# A minibinder for a putative late transcription regulator of prophage MuSo1

The surface covered by this binder is largely helical and hydrophobic, lined with leucine, isoleucine and valine. Acidic residues border one side, and a tyrosine-bearing loop borders another. It belongs to a putative positive regulator of late transcription from the Shewanella prophage MuSo1. The 80-residue binder lays two helices and their connecting loop across it.

Target sequence: MRSINEQIDSMTTAQSNIFKSKWPENLVALSDVIDACLAEEKVVANKLTEKIITSIAFYLGGRDLYLPNGKSLEMFLRNLRIYQEFNGRNKAELARKYSMTERNIDKITEDLKALYRYERNKGAEFKGK

Starting binder: GEEDDDGDEDEEEEEEEAEELIIAAVRALFKVQAVILKFIFQRYEKHKHDPDFPPIDLERLADAFYHIVEIFFELVKEQQ

Predicted starting complex, target first:
Amino acid sequence: MRSINEQIDSMTTAQSNIFKSKWPENLVALSDVIDACLAEEKVVANKLTEKIITSIAFYLGGRDLYLPNGKSLEMFLRNLRIYQEFNGRNKAELARKYSMTERNIDKITEDLKALYRYERNKGAEFKGK
Amino acid sequence: GEEDDDGDEDEEEEEEEAEELIIAAVRALFKVQAVILKFIFQRYEKHKHDPDFPPIDLERLADAFYHIVEIFFELVKEQQ
């Protein structure tokens, strides 16, 4: 758990939003209630809810709650690292480095670009209607 | 000179704020754990007749809660 929490702490705000976008609806709902509890007590800390939810998924995920296990979350953090390394021209190098196909690298980077764009646009979109 | 008393008032205010943060963190910890227990029991009630849904593993639950306590403990230490 400690190395996972360190990876969570290193995420940018945009990476954290993308990480949370992969959570199933029941975890998102739980995280909203946790955020409300923290806000009520005026507790503010970097990535606190993310660490709490990840602890739940790591120890109780999979069979117990039908939630992603900790390995699935570690793989997603790896995908964020791939995205950070991607420069548009190195997909073959990344495919070899991470033992993936170039199609998988494309899928990972396209999905993350779309999620970054979606998360950025949520603030602007609510101005329209 | 004699106007250094302002430093002592700032230090005392900082100690009171640190104590308030510890109290708030402890309250938040207990509320978060209660919310998590409610979530777990609600899912158990929803799925208890599903033979593929395992019973609550109390040891794994304790491990999750212990690590959540560690997260809050590190938060308090960073404010020291």

All structures and binding changes here are computed, not measured. Each variant is built on and compared with the reference, the best design so far. Mutations are always in the binder, and target residues are identified as such.

## 1. G1M

G1M leaves predicted affinity about the same. Neither glycine nor methionine makes steady contact with the target from this spot at the binder's N-terminus, so the larger side chain appears to have nothing to engage. The starting design remains the reference.

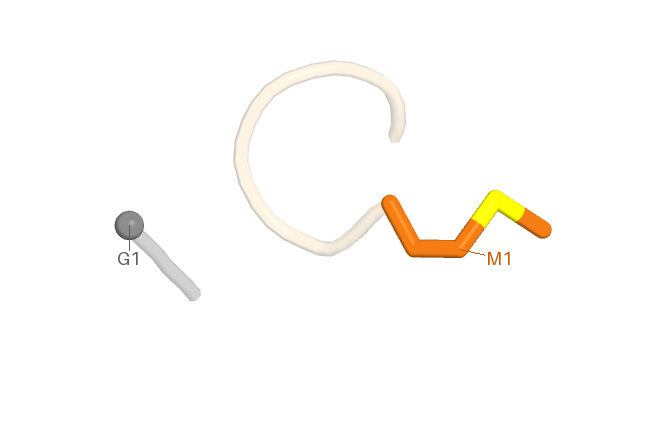
G1M with the old binder laid onto the new pose and no target residue close enough to draw; close-ups show old side chains in gray, new ones in orange and target residues in blue. Here and below, any dashes link polar atoms that lie close in one sampled model; the description keeps to bonds found in a majority of the models.

## 2. A28S

A28S is predicted to weaken binding. In the binder's first helix, A28 rests against target E41 and V43, whereas serine keeps only the E41 contact. A hydroxyl that finds no hydrogen bond across the interface is probably a poorer neighbor for valine than a plain methyl group. Alanine stays.

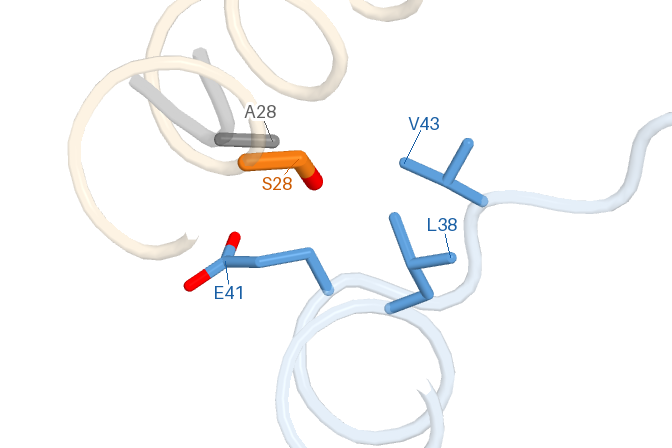
A28S beside target L38, E41 and V43, with the old binder laid onto the new pose.

## 3. R43E

With R43E, predicted affinity is higher. The arginine, late in the first helix, lies against target L65 and hydrogen bonds to its backbone. Glutamate instead touches target N26 and hydrogen bonds to it. Elsewhere, binder F39 gains contact with target L27, and binder Q79 bonds to the backbone of target V44.

A carboxylate is a good acceptor for an asparagine amide, and the distant changes suggest that the binder also settles a little differently. This variant becomes the reference.

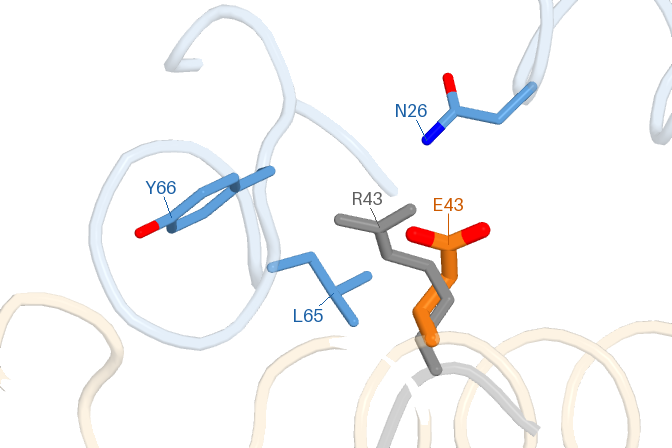
R43E with target N26, L65 and Y66.

## 4. G1M

On the new reference, G1M again makes no real difference to the prediction. The N-terminal residue has no lasting target contact before or after the change, and the mutation is not kept.

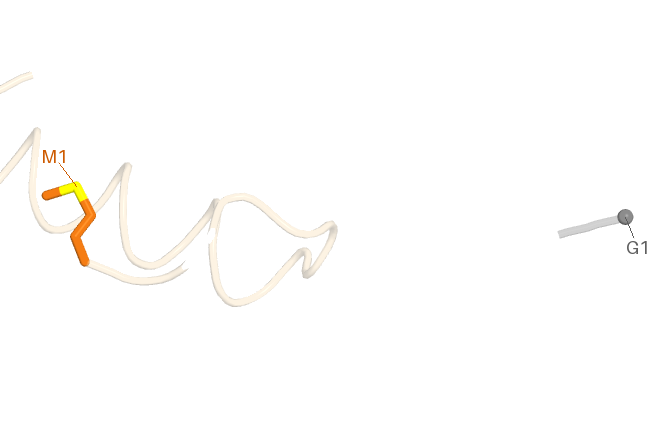
G1M with the old binder laid onto the new pose and no target residue near enough to show.

## 5. H47N

H47N comes out level in the prediction. Near the end of the first helix, histidine has no steady partner, while asparagine touches target Y66. The bond from binder Q79 to the target V44 backbone disappears. These peripheral changes may cancel, or both may matter little. The reference stands.

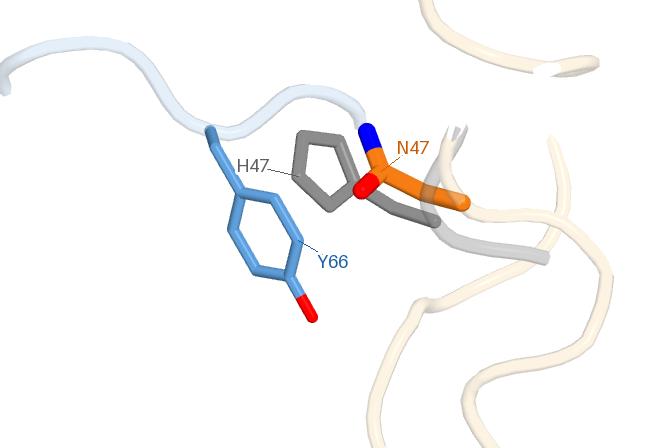
H47N next to target Y66.

## 6. D50L, A64V and I71L

Together, D50L, A64V and I71L make the modelled interaction stronger. In the binder's loop, D50 has no steady contact in the reference, while leucine lies against target Y66. In the second helix, V64 adds target I56 and L60 to alanine's contact with target Y59. L71 keeps isoleucine's contact with target K51 and also reaches target L48 and I52.

Binder I36 picks up target I34, although binder V32 and F72 lose target I52 and binder L61 loses target L60. Fuller coverage of nonpolar surface is a plausible explanation, but no single mutation can take the credit. All three enter the reference.

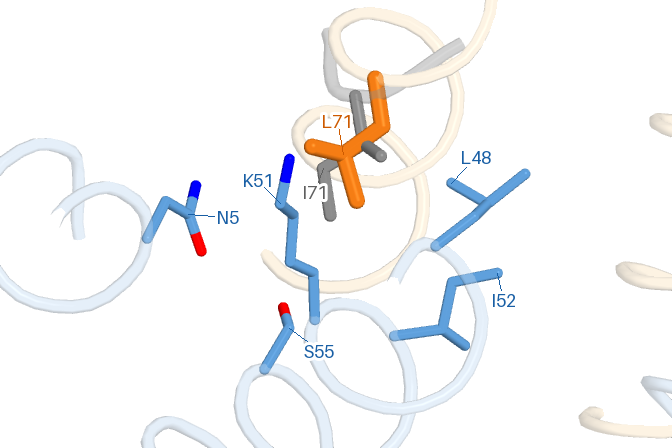
I71L among target N5, L48, K51, I52 and S55.

## 7. D63L

Predicted affinity holds steady with D63L. Aspartate and leucine both lean on target Y59 from the second helix. Replacing charge with a nonpolar group brings no new partner, which suggests that this position is only partly buried. D63 is retained.

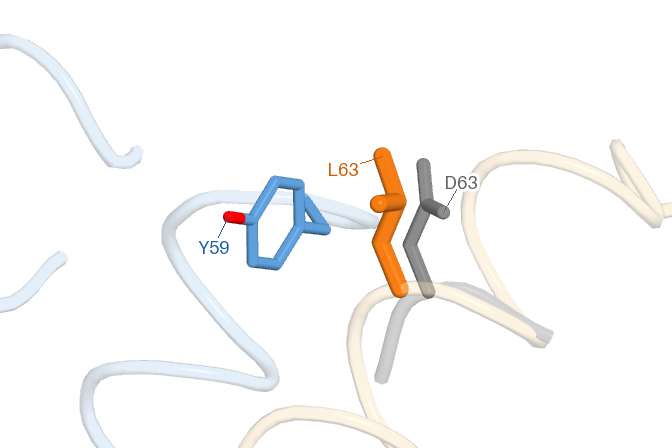
D63L against target Y59.

## 8. I40V, V64A and V69T

The combination of I40V, V64A and V69T is computed to be roughly neutral. In the first helix, V40 keeps target L65 but loses target L60. In the second, A64 keeps target Y59 and L60 but loses target I56. Position 69 has no steady contact either way.

Binder V32 and F72 regain target I52, and binder L61 regains target L60, while binder I36 loses target I34. Neighbors seem to compensate for the smaller side chains, so valine at 64 does not look essential. The reference is unchanged.

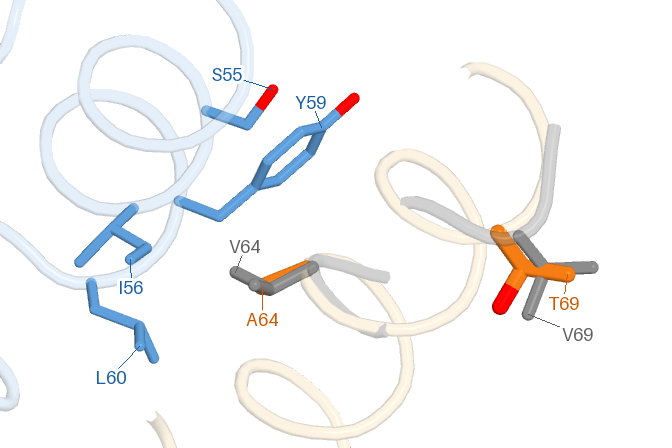
V64A and V69T, shown with target S55, I56, Y59 and L60.

## 9. V32L, F53H and L71E

This variant, carrying V32L, F53H and L71E, comes out far behind in the prediction. L32 in the first helix touches target C37 as well as I34, and H53 in the loop keeps phenylalanine's contact with target Y66. E71 forms a salt bridge with target K51 and a hydrogen bond with target N5, but gives up the contacts with target L48 and I52. Binder I36 also loses target I34.

The new polar bonds may not repay the lost hydrophobic burial, though the other two mutations could contribute. None is kept.

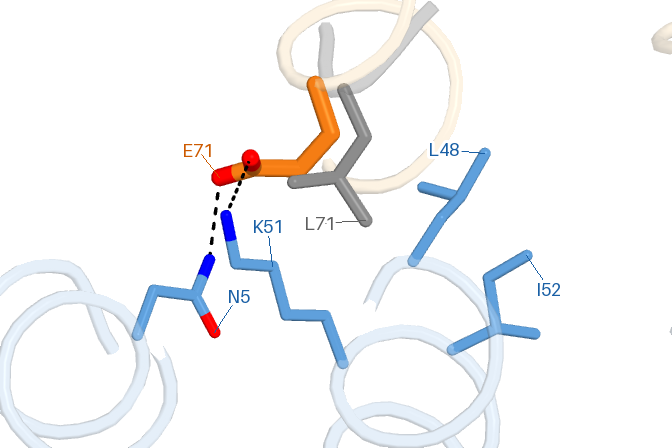
L71E among target N5, L48, K51 and I52.

## 10. H67N

H67N has no clear effect on predicted binding. Like histidine, asparagine at this second-helix position touches target M1 and Y59 and hydrogen bonds to the tyrosine, so an amide seems able to stand in for the ring. Binder E43 sits less closely against target N26, at no evident cost. Histidine stays.

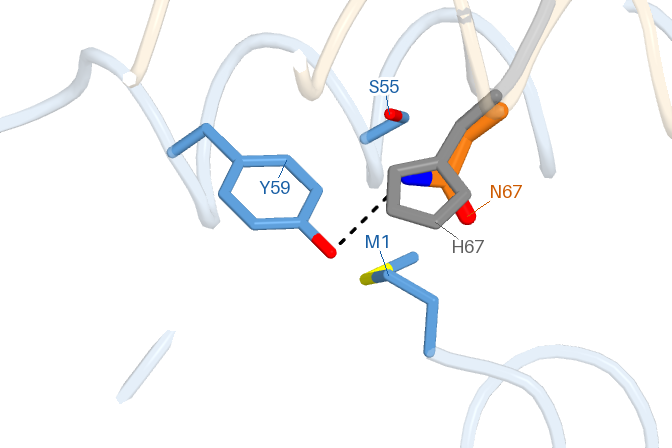
H67N near target M1, S55 and Y59.

## 11. H67E

For H67E, the modelled interaction is about as strong as before. Glutamate still touches target M1 and Y59, adds target S55, and moves its hydrogen bond from target Y59 to N5. Having a choice of polar partners may explain this position's tolerance. The reference does not change.

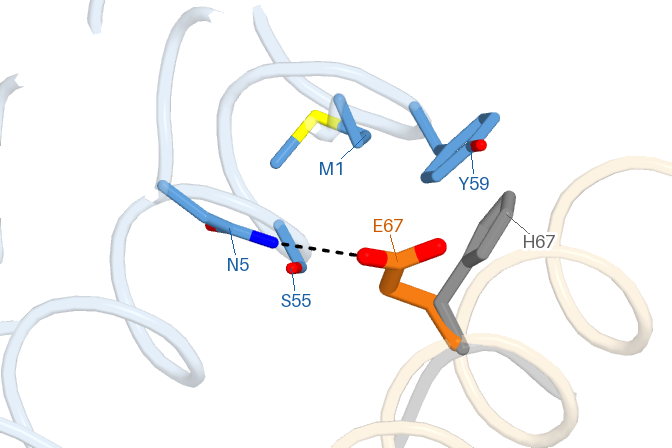
H67E with target M1, N5, S55 and Y59.

## 12. I40Q, L50K and L71E

Predicted affinity is much lower with I40Q, L50K and L71E. The binder cannot be placed reliably, so its new contacts are unknown. In the reference, I40 meets target L60 and L65, L50 meets target Y66, and L71 meets target L48, K51 and I52. Making all three polar or charged probably removes too much hydrophobic contact. The variant is dropped.

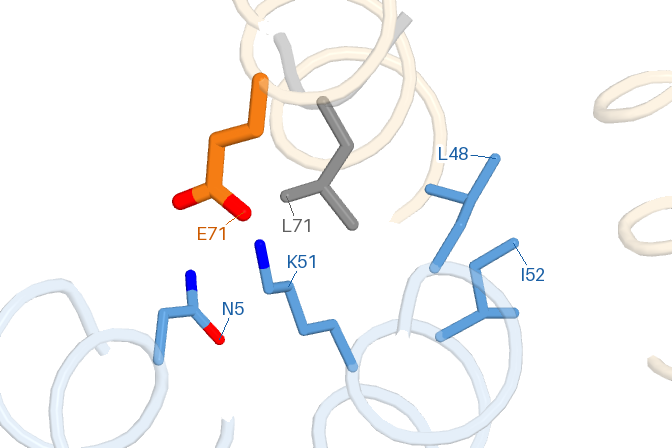
L71E near target N5, L48, K51 and I52, with the variant laid onto the reference pose.

## 13. F39I, L61P and L71R

F39I, L61P and L71R together are predicted to weaken binding sharply. No trustworthy pose emerges, leaving only the old contacts to reason from. F39 covers target N26, L27 and L30 from the first helix, and isoleucine may not span that patch. L61 only grazes target L60, but proline could distort the second helix. Arginine at 71 would bring positive charge beside target K51 and its hydrophobic neighbors. Any of these could be responsible, and none is carried forward.

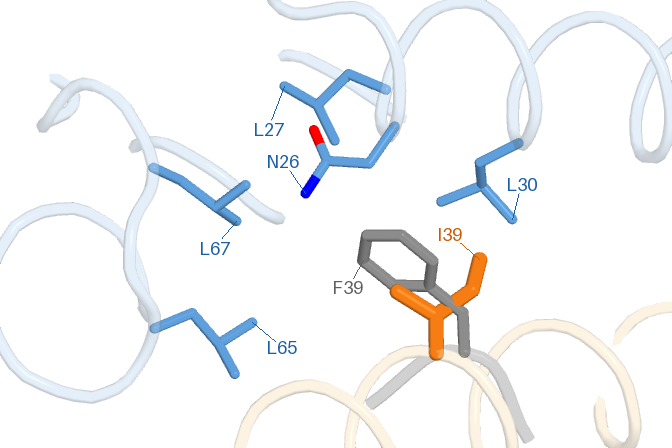
F39I near target N26, L27, L30, L65 and L67, with the variant laid onto the reference pose.

## 14. G1M

G1M ties with the current reference in the prediction. As on the earlier backgrounds, neither N-terminal residue holds any contact with the target. Glycine remains.

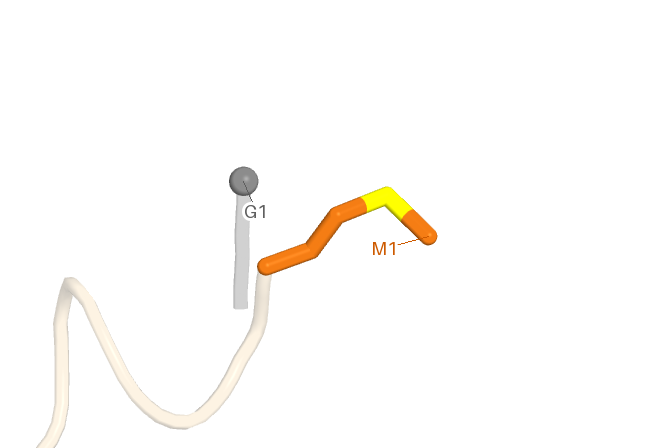
G1M, with no target residue close enough to appear.

## 15. A24S, D63E and I68G

The set A24S, D63E and I68G is computed to be strongly unfavorable. Serine at 24, in the first helix, only brushes target E41 and V43, as alanine does, and E63 preserves the contact with target Y59. In the second helix, I68 rests on target I52, while glycine has no steady contact. Binder A28 gains target V43, and binder I36 loses target I34.

I68G is the likeliest cause, since glycine both removes a hydrophobic side chain and tends to destabilize helices, but it is not tested alone. The reference stands.

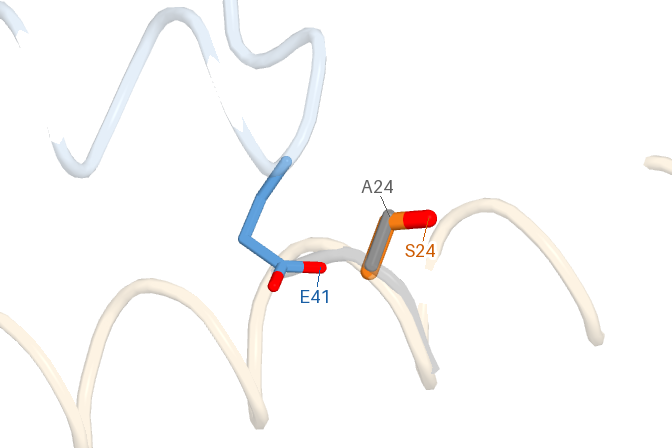
A24S beside target E41.

## 16. A24T, F39M and L75F

With A24T, F39M and L75F, the modelled interaction gets much weaker. T24 remains at the fringe of target E41 and V43. M39 keeps target L30 but loses target N26 and L27, and nearby binder E43 loses both its contact and its hydrogen bond with target N26. Late in the second helix, F75 reaches target V43 in addition to A45.

Elsewhere, binder R27 forms a salt bridge with target E41, binder V32 regains target I52, and binder I36 trades target I34 for L30. The losses around target N26 may outweigh these gains, although the three mutations cannot be separated. All are discarded.

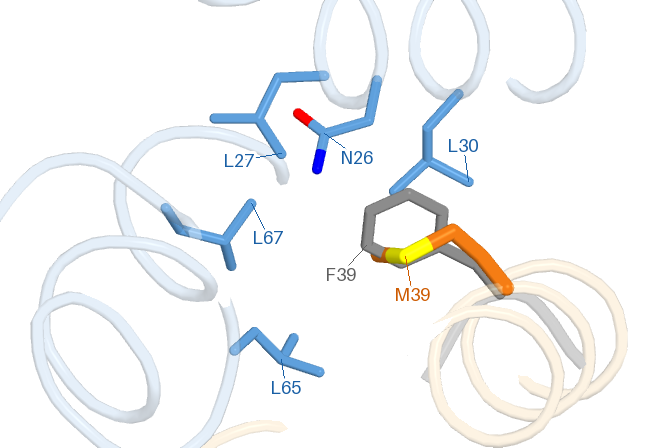
F39M with target N26, L27, L30, L65 and L67.

## 17. I36V

I36V neither raises nor lowers predicted affinity appreciably. The shorter side chain in the first helix keeps target I56 and lets go of target I34. The I34 contact also vanishes in several much weaker variants, but this result suggests that its loss alone does not explain them. I36 is retained.

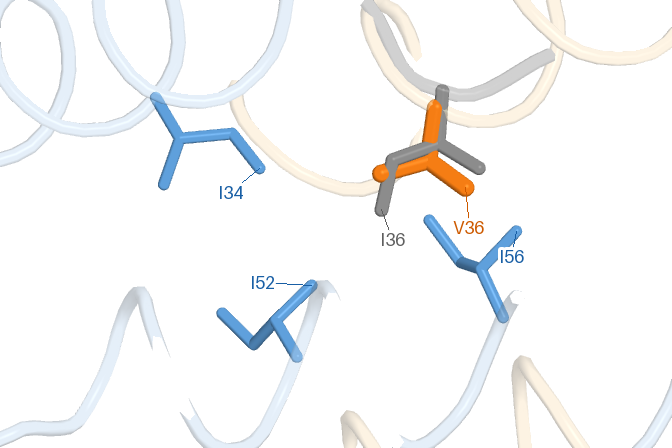
I36V among target I34, I52 and I56.

## 18. E43Y, P54Q and I68F

A variant with E43Y, P54Q and I68F falls far behind in the prediction. Its placement on the target is too uncertain to assign contacts. The mutations replace the glutamate bonded to target N26, the loop proline resting on target R63, and the isoleucine against target I52. Bulky rings may crowd the interface, and losing proline may loosen the loop, but these are conjectures. The variant is set aside.

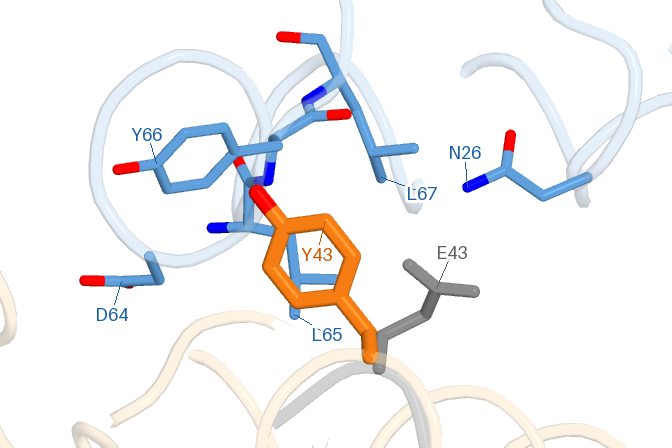
E43Y near target N26, D64, L65, Y66 and L67, with the variant laid onto the reference pose.

## 19. I40Q, F53H and L71F

Combining I40Q, F53H and L71F gives much lower predicted affinity. Q40 keeps target L65 but loses target L60, and H53 still touches target Y66. F71 retains all of leucine's partners and adds target N5. Binder F39 and E43 gain target L65, binder L61 gains target L60, and binder I36 loses target I34.

The contacts do not readily explain so large a drop. Burying polar glutamine or fitting in a rigid ring might be costly, and the reference is kept.

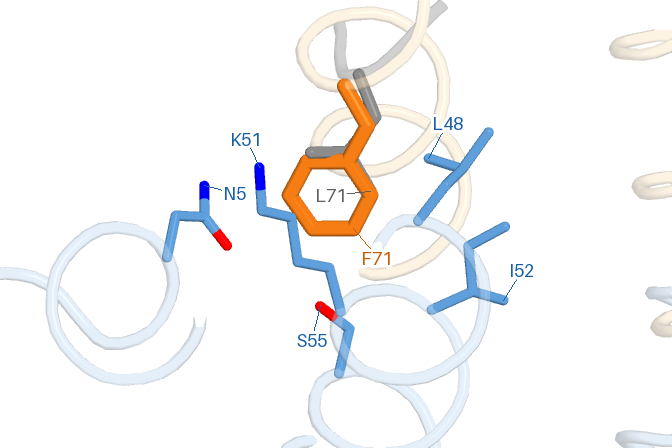
L71F among target N5, L48, K51, I52 and S55.

## What this target favors

The best design is variant 6, which carries R43E, D50L, A64V and I71L. It comes out far ahead of the starting binder in the prediction, with a confidently modelled interface.

Final binder: GEEDDDGDEDEEEEEEEAEELIIAAVRALFKVQAVILKFIFQEYEKHKHLPDFPPIDLERLADVFYHIVELFFELVKEQQ

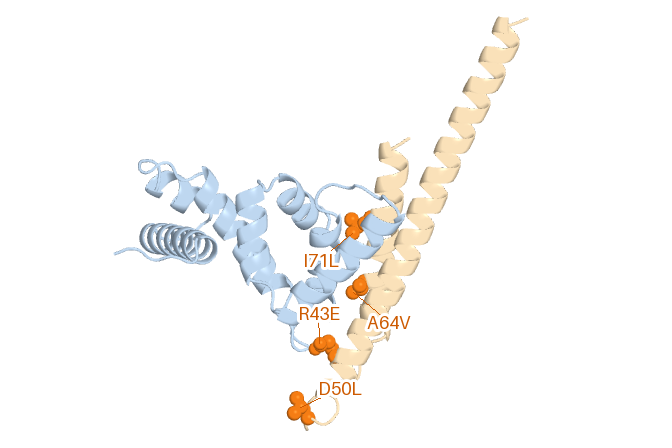
The final complex, with the target in pale blue, the binder in pale orange and side chains that differ from the start as orange spheres.

The predictions favor a continuous hydrophobic face. On the binder's first helix, V32, V35, I36, F39 and I40 cover target L27, L30, V33, I34, I56, L60 and L65. On the second, V64, I68, L71, F72 and L75 cover the stretch from target A45 to L60, along with target L38. In the loop, binder L50 and F53 meet target Y66. Modest trimming appears tolerable at 36, and at 40 and 64 in the combination tried.

At the edges, the predictions prefer glutamate to arginine at binder position 43, facing target N26, and alanine to serine at 28. Single mutations support both preferences. Binder K31 forms salt bridges with target E40 and E41, though it is never varied. Positions 1, 47, 63 and 67 accept the substitutions tried with little computed change.

The predictions argue against charge or an aromatic ring at 71, glutamine at 40, histidine at 53, replacing F39 or I68, and proline or glycine within the second helix. These warnings all come from combined mutations, so individual blame is uncertain. Overall, the modelled interface favors well-fitted nonpolar side chains in the center, with hydrogen bonds and charges at the rim.